# Reading a nanobody interface on a bacterial glyoxalase-family protein

The starting design is a 123-residue nanobody that rests all three binding loops, CDR1 to CDR3, on a mostly helical patch of its target, a bacterial glyoxalase/fosfomycin resistance/dioxygenase domain-containing protein. All structures and binding outcomes here are computed, not measured.

Target sequence: MSLLASQQLKVFVPARDYAVSQQFYRALGFLQEDEVGHVTCFRHGAQCAFLLQDFYVRELAENLMLHLWVDDADAWWQHVHDSELTMHFQVTCSAPEDRPWGARDFTLHDPSGVLWRIGHPL

Starting nanobody: QVKLEESGGGSVQAGGSLRLSCAASGHIGRILTMGWFRQVPGKEREGVARILPTVDKPWYADSVRDRFTISQDNAKNTVYLQMNSLKLEDTAIYYCTLVGYGVRNPGRRIEVWGQGTQVTVSS

Numbering runs sequentially along each chain, not by an antibody scheme. The binder's CDR1 lies against target Asp82, Ser83 and Glu84, and CDR3 meets target His79 and Asp82. CDR2 stretches from target Glu84, Met87, His88 and Phe89 to the helix carrying Gln23, Arg26 and Ala27. Each mutant is made from, and compared with, the best design so far, called the baseline.

## Tyrosine 101 to phenylalanine

Binder Tyr101, in CDR3, hydrogen-bonds to target His79. Does phenylalanine here gain or lose affinity? It is predicted to lose a great deal, and the baseline stays.

Phe101 has no lasting contact with the target. Only the hydroxyl is missing, which suggests that its hydrogen bond matters.

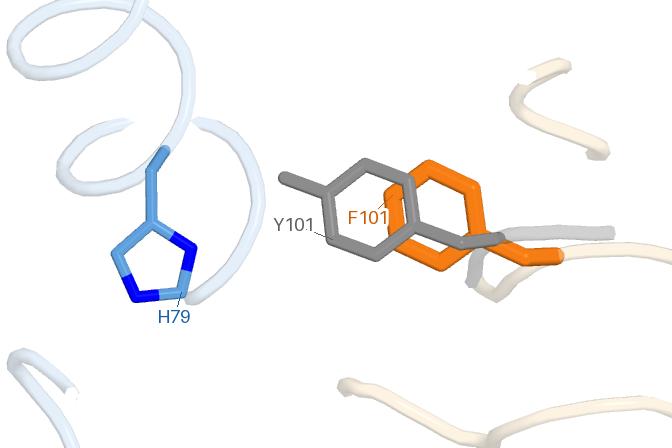
Tyrosine 101 to phenylalanine beside target His79, with the old side chain gray, the new one orange and the target blue. In every panel, a dashed line is a polar contact in that particular model; a bond that most other predictions lack is treated as absent in the text.

## Valine 55 to tyrosine

Binder Val55, in CDR2, nestles against target Gln23, Arg26 and Ala27 and makes a backbone hydrogen bond to Gln23. What happens if we put tyrosine there? Predicted binding gets much weaker, so valine stays.

The mutant cannot be placed reliably on the target. A large ring probably does not fit where the backbone comes so close to the helix.

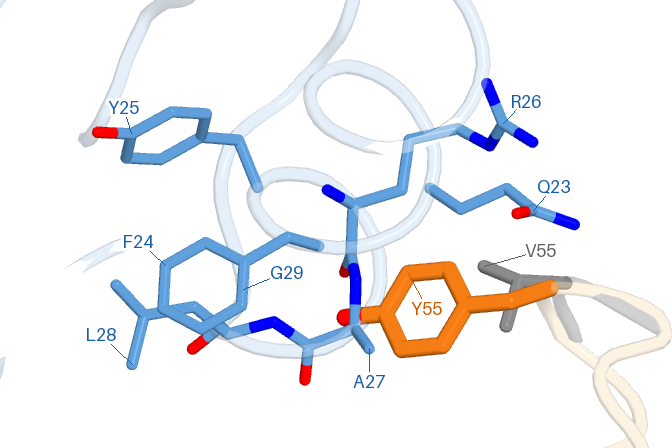
Valine 55 to tyrosine, laid onto the earlier pose, with target Gln23 through Gly29.

## Valine 55 to leucine

Leucine adds just one carbon to the binder's valine beside target Gln23, Arg26 and Ala27. Is binding preserved? No, it is predicted to fall sharply, and the change is dropped.

Again no dependable pose emerges. Hydrophobicity alone seems insufficient, and the site may need valine's short shape, branched close to the backbone.

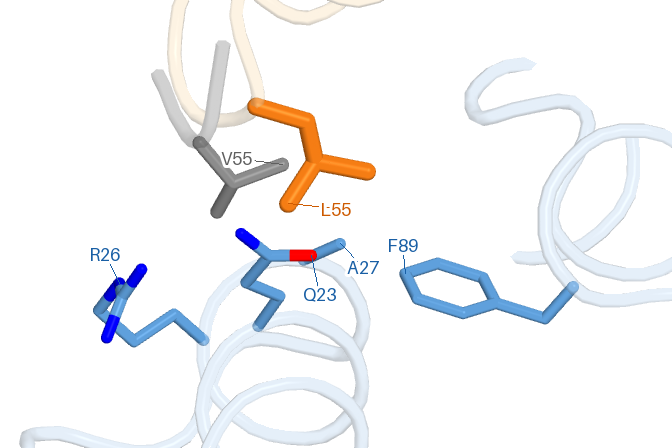
Valine 55 to leucine, with target Gln23, Arg26, Ala27 and Phe89.

## Leucine 52 to methionine

Binder Leu52, in CDR2, leans on target His88. Is it true that a methionine mutant binds about as well as the baseline? No, it is predicted to bind better, and it becomes the baseline.

Met52 keeps target His88 and also reaches Ala27, Ser83, Leu85 and Phe89. Its flexible, unbranched chain probably fills space between the helices that leucine cannot. Nearby, binder Leu32 gains contact with target Ser83, and binder Thr33 gains a hydrogen bond to target Glu84.

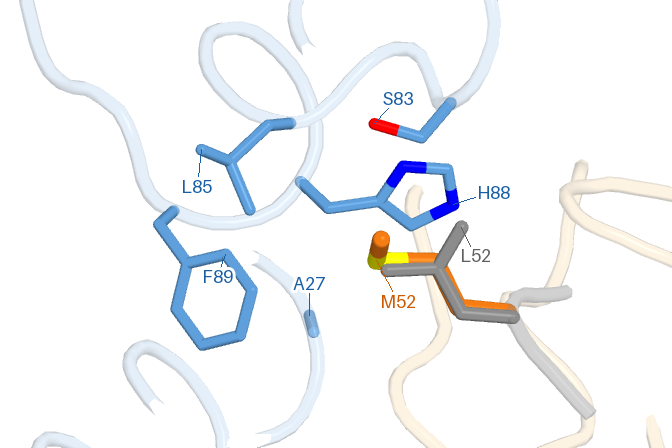
Leucine 52 to methionine, with target Ala27, Ser83, Leu85, His88 and Phe89.

## Lysine 57 to histidine

Binder Lys57, in CDR2, lies along target His88 and Phe89, with a backbone hydrogen bond to His88. Would histidine raise or lower affinity? It lowers predicted affinity, so lysine remains.

His57 keeps those contacts, touches target Gln23 and adds a hydrogen bond to His88. The contacts do not explain the loss, a reminder that a busier interface need not be a better one.

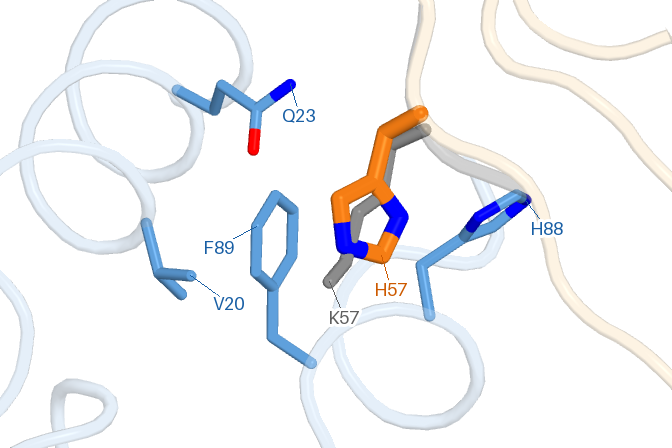
Lysine 57 to histidine, with target Val20, Gln23, His88 and Phe89.

## Arginine 50 to histidine and isoleucine 51 to lysine

In the binder's CDR2, Arg50 forms a salt bridge with target Glu84 and touches Met87, while binder Ile51 only grazes target His88. What happens with histidine at 50 and lysine at 51? Modelled binding becomes far weaker, and neither change is kept.

The mutant's position on the target is uncertain. Histidine, shorter and mostly uncharged, would struggle to maintain the salt bridge, but the new lysine could also disturb the nanobody's own packing.

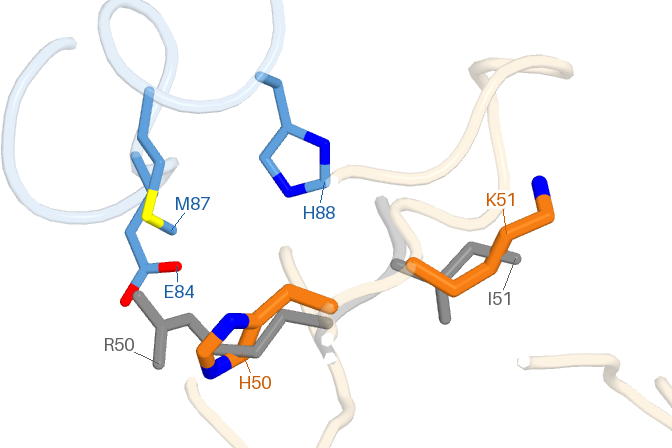
Arginine 50 to histidine and isoleucine 51 to lysine, with target Glu84, Met87 and His88.

## Glycine 29 to tyrosine and lysine 57 to isoleucine

Binder Gly29, in CDR1, makes no consistent target contact, whereas Lys57 lies on the target's His88 and Phe89. Does binding survive tyrosine at 29 and isoleucine at 57? It is predicted to be greatly reduced, so the baseline stands.

There is no trustworthy pose to inspect. Losing glycine's flexibility could reshape CDR1, or isoleucine could sit badly against target His88, and the pair cannot be separated here.

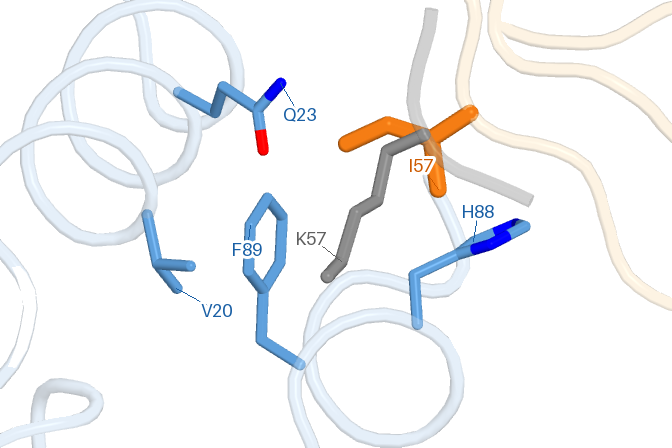
Lysine 57 to isoleucine, with target Val20, Gln23, His88 and Phe89.

## Leucine 32 to proline and tyrosine 101 to asparagine

Binder Leu32, in CDR1, covers target Asp82 and Ser83, and in this baseline Tyr101 only brushes target His79 and Asp82. With proline at 32 and asparagine at 101, binding stays about equal: true or false? False, it is predicted to be far worse, and both changes are discarded.

No clear binding arrangement appears. Proline may distort the loop, and asparagine lacks tyrosine's reach, so either could contribute.

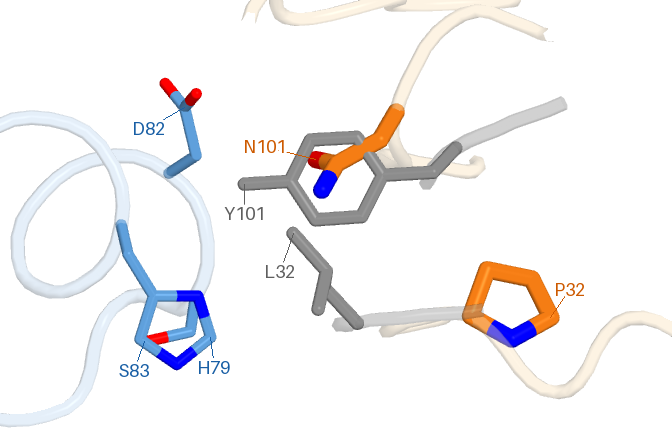
Leucine 32 to proline and tyrosine 101 to asparagine, laid onto the earlier pose, with target His79, Asp82 and Ser83.

## Threonine 33 to histidine and tyrosine 101 to histidine

Binder Thr33, in CDR1, touches target Ser83 and Glu84 and hydrogen-bonds to the latter, while binder Tyr101 skims target His79 and Asp82. Is affinity gained or lost with histidine at both? The computed loss is large, and the baseline holds.

His33 still touches Ser83 and Glu84 but hydrogen-bonds to the target's Asp82 backbone instead, and His101 just grazes Asp82. Binder Arg50, Met52 and Val99 lose their contacts with target Met87, Phe89 and Asp82, respectively. The pair may have nudged the whole interface out of place.

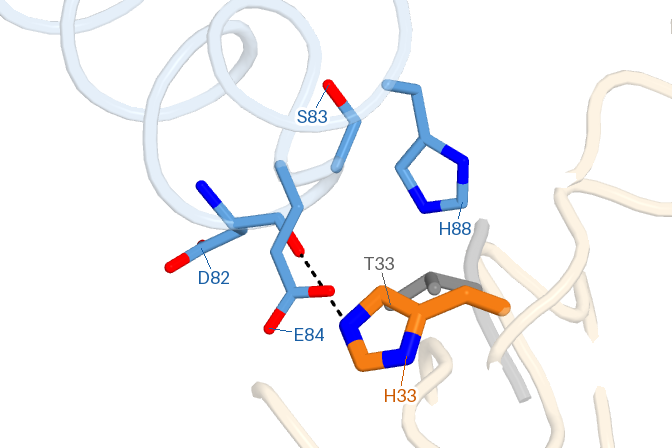
Threonine 33 to histidine, with target Asp82, Ser83, Glu84 and His88.

## Arginine 50 to glutamine

This change alters only binder Arg50, which pairs with target Glu84 and rests on Met87. What does glutamine do to binding? It weakens predicted binding severely, so arginine is retained.

The mutant finds no convincing pose. Glutamine is polar but neutral, and together with the earlier histidine mutant this suggests that Glu84 needs a long, positively charged partner.

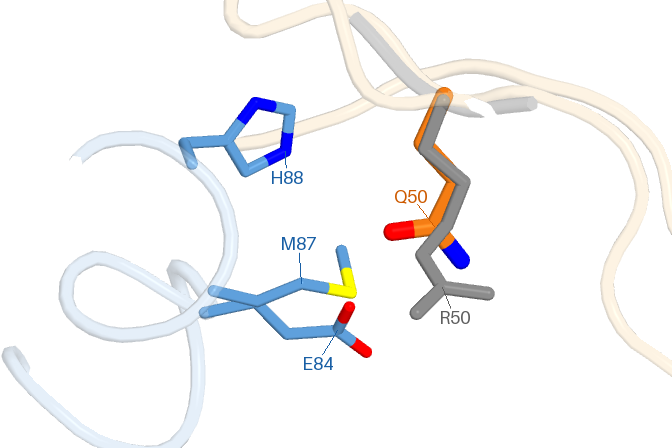
Arginine 50 to glutamine, with target Glu84, Met87 and His88.

## Threonine 33 to valine

Binder Thr33 sits against target Ser83 and Glu84, hydrogen-bonding to Glu84, and valine swaps its hydroxyl for a methyl. Is binding preserved? It is predicted to be preserved and improved, making this the new baseline.

Val33 touches only Glu84, without the hydrogen bond, and binder Arg50 loses contact with target Met87. These contacts do not account for the gain. One possibility is that a methyl is cheaper to bury here than a hydroxyl, which must shed water.

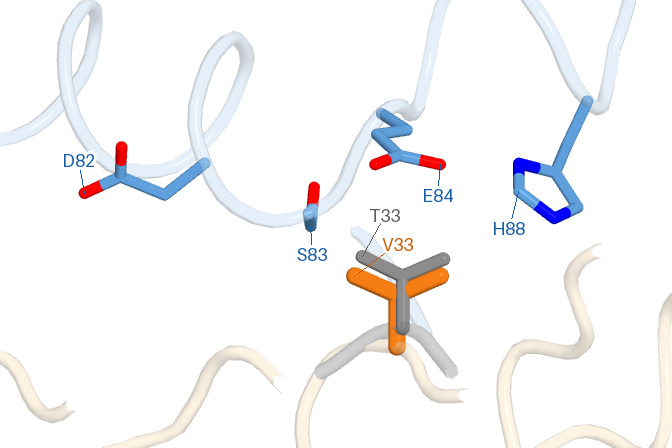
Threonine 33 to valine, with target Asp82, Ser83, Glu84 and His88.

## Leucine 32 to methionine and lysine 57 to serine

Binder Leu32 contacts target Asp82 and Ser83, and binder Lys57 contacts target His88 and Phe89. Is it true that methionine at 32 and serine at 57 leave binding about the same? No, the mutant is expected to bind far worse and is set aside.

Its placement is too uncertain to read contacts from. Serine is probably too short to cover the target's rings, though methionine may share the blame.

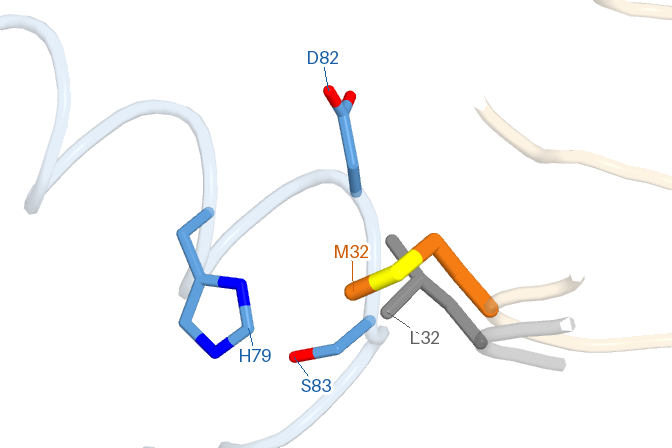
Leucine 32 to methionine, with target His79, Asp82 and Ser83.

## Tyrosine 101 to tryptophan

Binder Tyr101 now makes only glancing contact with target His79. Does tryptophan gain or lose affinity? It loses heavily in the prediction, so tyrosine stays.

Like phenylalanine earlier, Trp101 keeps no persistent contact with the target. So faint a contact hardly explains so large a loss, but both mutants point to a need for tyrosine's hydroxyl rather than just an aromatic ring.

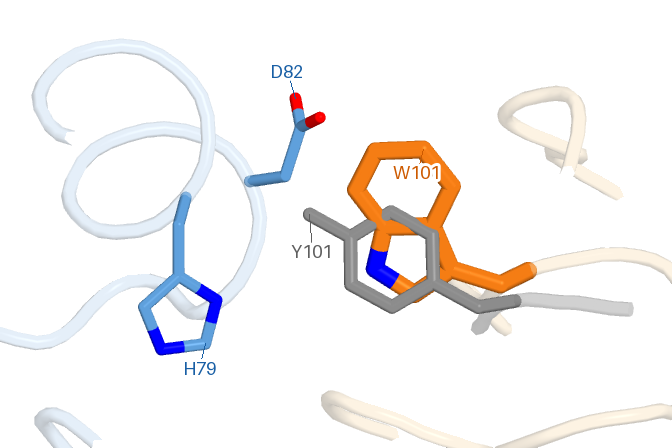
Tyrosine 101 to tryptophan, with target His79 and Asp82.

## Lysine 57 to leucine

Binder Lys57 runs alongside target His88 and Phe89. What happens if we go with leucine? Modelled binding gets weaker, and the change is not carried forward.

Leu57 touches both rings and makes a backbone hydrogen bond to His88, while binder Met52 loses target Ala27. Since histidine also keeps the local contacts yet falls short, lysine's length or charge may be what counts.

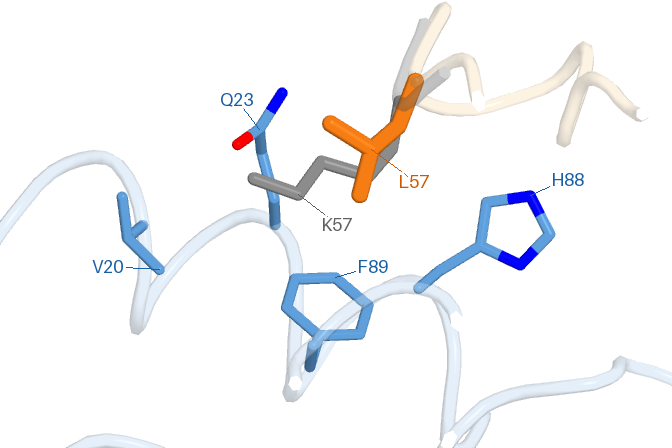
Lysine 57 to leucine, with target Val20, Gln23, His88 and Phe89.

## Threonine 54 to glutamate and isoleucine 110 to valine

Neither Thr54 in the binder's CDR2 nor Ile110 in its CDR3 is in regular contact with the target. Is binding maintained with glutamate at 54 and valine at 110? Yes, and it is predicted to improve, so both enter the baseline.

Neither new residue holds on to the target, so contacts offer no explanation. Loop shape or longer-range electrostatics may be involved, and neither change can be credited alone.

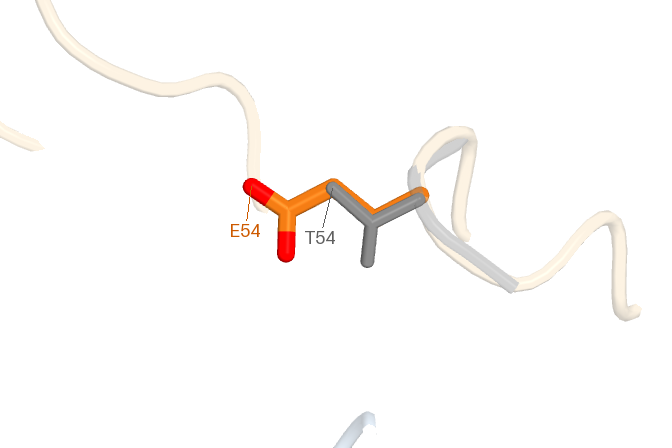
Threonine 54 to glutamate, with no target residue close enough to draw.

## Valine 33 to isoleucine

Binder Val33 rests against target Glu84, and isoleucine extends it by one carbon. The two bind about equally: true or false? False, the mutant is predicted to bind worse, and valine remains.

Ile33 keeps Glu84 and reaches target His88, to which binder Arg50 gains a backbone hydrogen bond. However, binder Val99 loses target Asp82. The added bulk may shift the nanobody at CDR3's expense, and the same contact disappears in the mutant carrying His33.

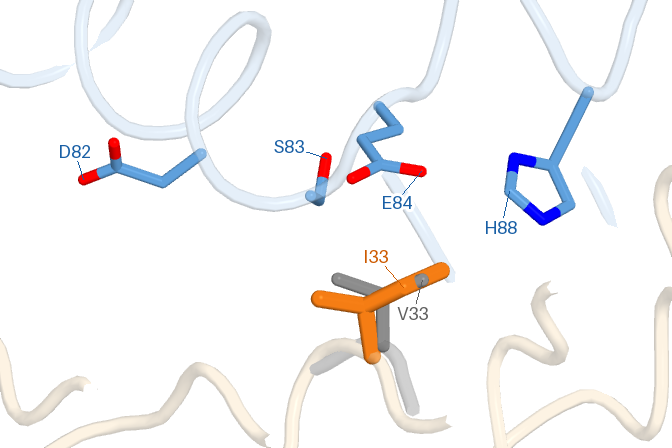
Valine 33 to isoleucine, with target Asp82, Ser83, Glu84 and His88.

## Leucine 32 to alanine and arginine 109 to serine

Binder Leu32 lies over target Asp82 and Ser83, while Arg109, in the binder's CDR3, presses on Asp82 and forms a salt bridge with it. Does affinity rise or fall with alanine at 32 and serine at 109? Predicted affinity falls steeply, and neither change is adopted.

Ala32 touches only Ser83. Ser109 still contacts Asp82, with a hydrogen bond replacing the salt bridge. Asp82 thus loses both cover and a charged partner, and either could underlie the drop.

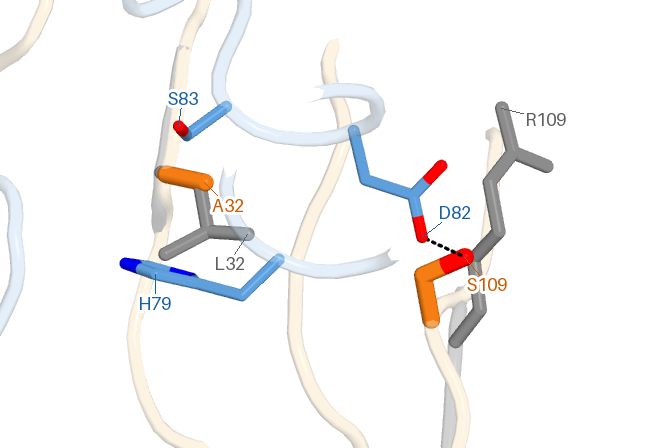
Leucine 32 to alanine and arginine 109 to serine, with target His79, Asp82 and Ser83.

## The resulting design

The best design overall combines leucine 52 to methionine, threonine 33 to valine, threonine 54 to glutamate and isoleucine 110 to valine. It is predicted to bind far better than the start, and its interface is modelled with confidence.

Final nanobody: QVKLEESGGGSVQAGGSLRLSCAASGHIGRILVMGWFRQVPGKEREGVARIMPEVDKPWYADSVRDRFTISQDNAKNTVYLQMNSLKLEDTAIYYCTLVGYGVRNPGRRVEVWGQGTQVTVSS

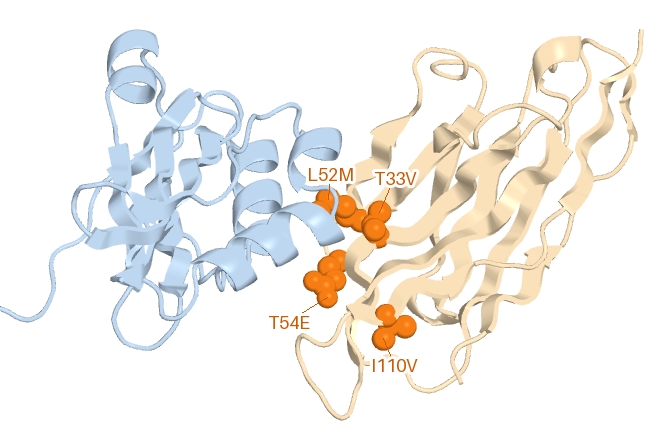
The final complex, with the target pale blue, the binder pale orange and the side chains that differ from the start as orange spheres.

## What this target wants from a binder

The predictions favor long, positive partners for the target's acidic residues: binder Arg50 for Glu84 and, on less direct evidence, binder Arg109 for Asp82. Between the target's helices they favor flexible methionine at binder position 52. They prefer compact valine at 33 and 55, lysine at 57 along target His88 and Phe89, and tyrosine at 101, which hydrogen-bonds to target His79 in the final model.

Binder Leu32 and Val99 supply packing around target Asp82, and binder Trp59 covers target Met87 and His88, though none is tested alone. Binder Glu54 and Val110 are supported only as a pair.

The predictions argue against enlarging either valine at 33 or 55, removing the salt bridges, substituting another ring for Tyr101, or trading Lys57 for a shorter, neutral side chain. On this surface, matching size and charge appears to be a better guide than simply adding contacts.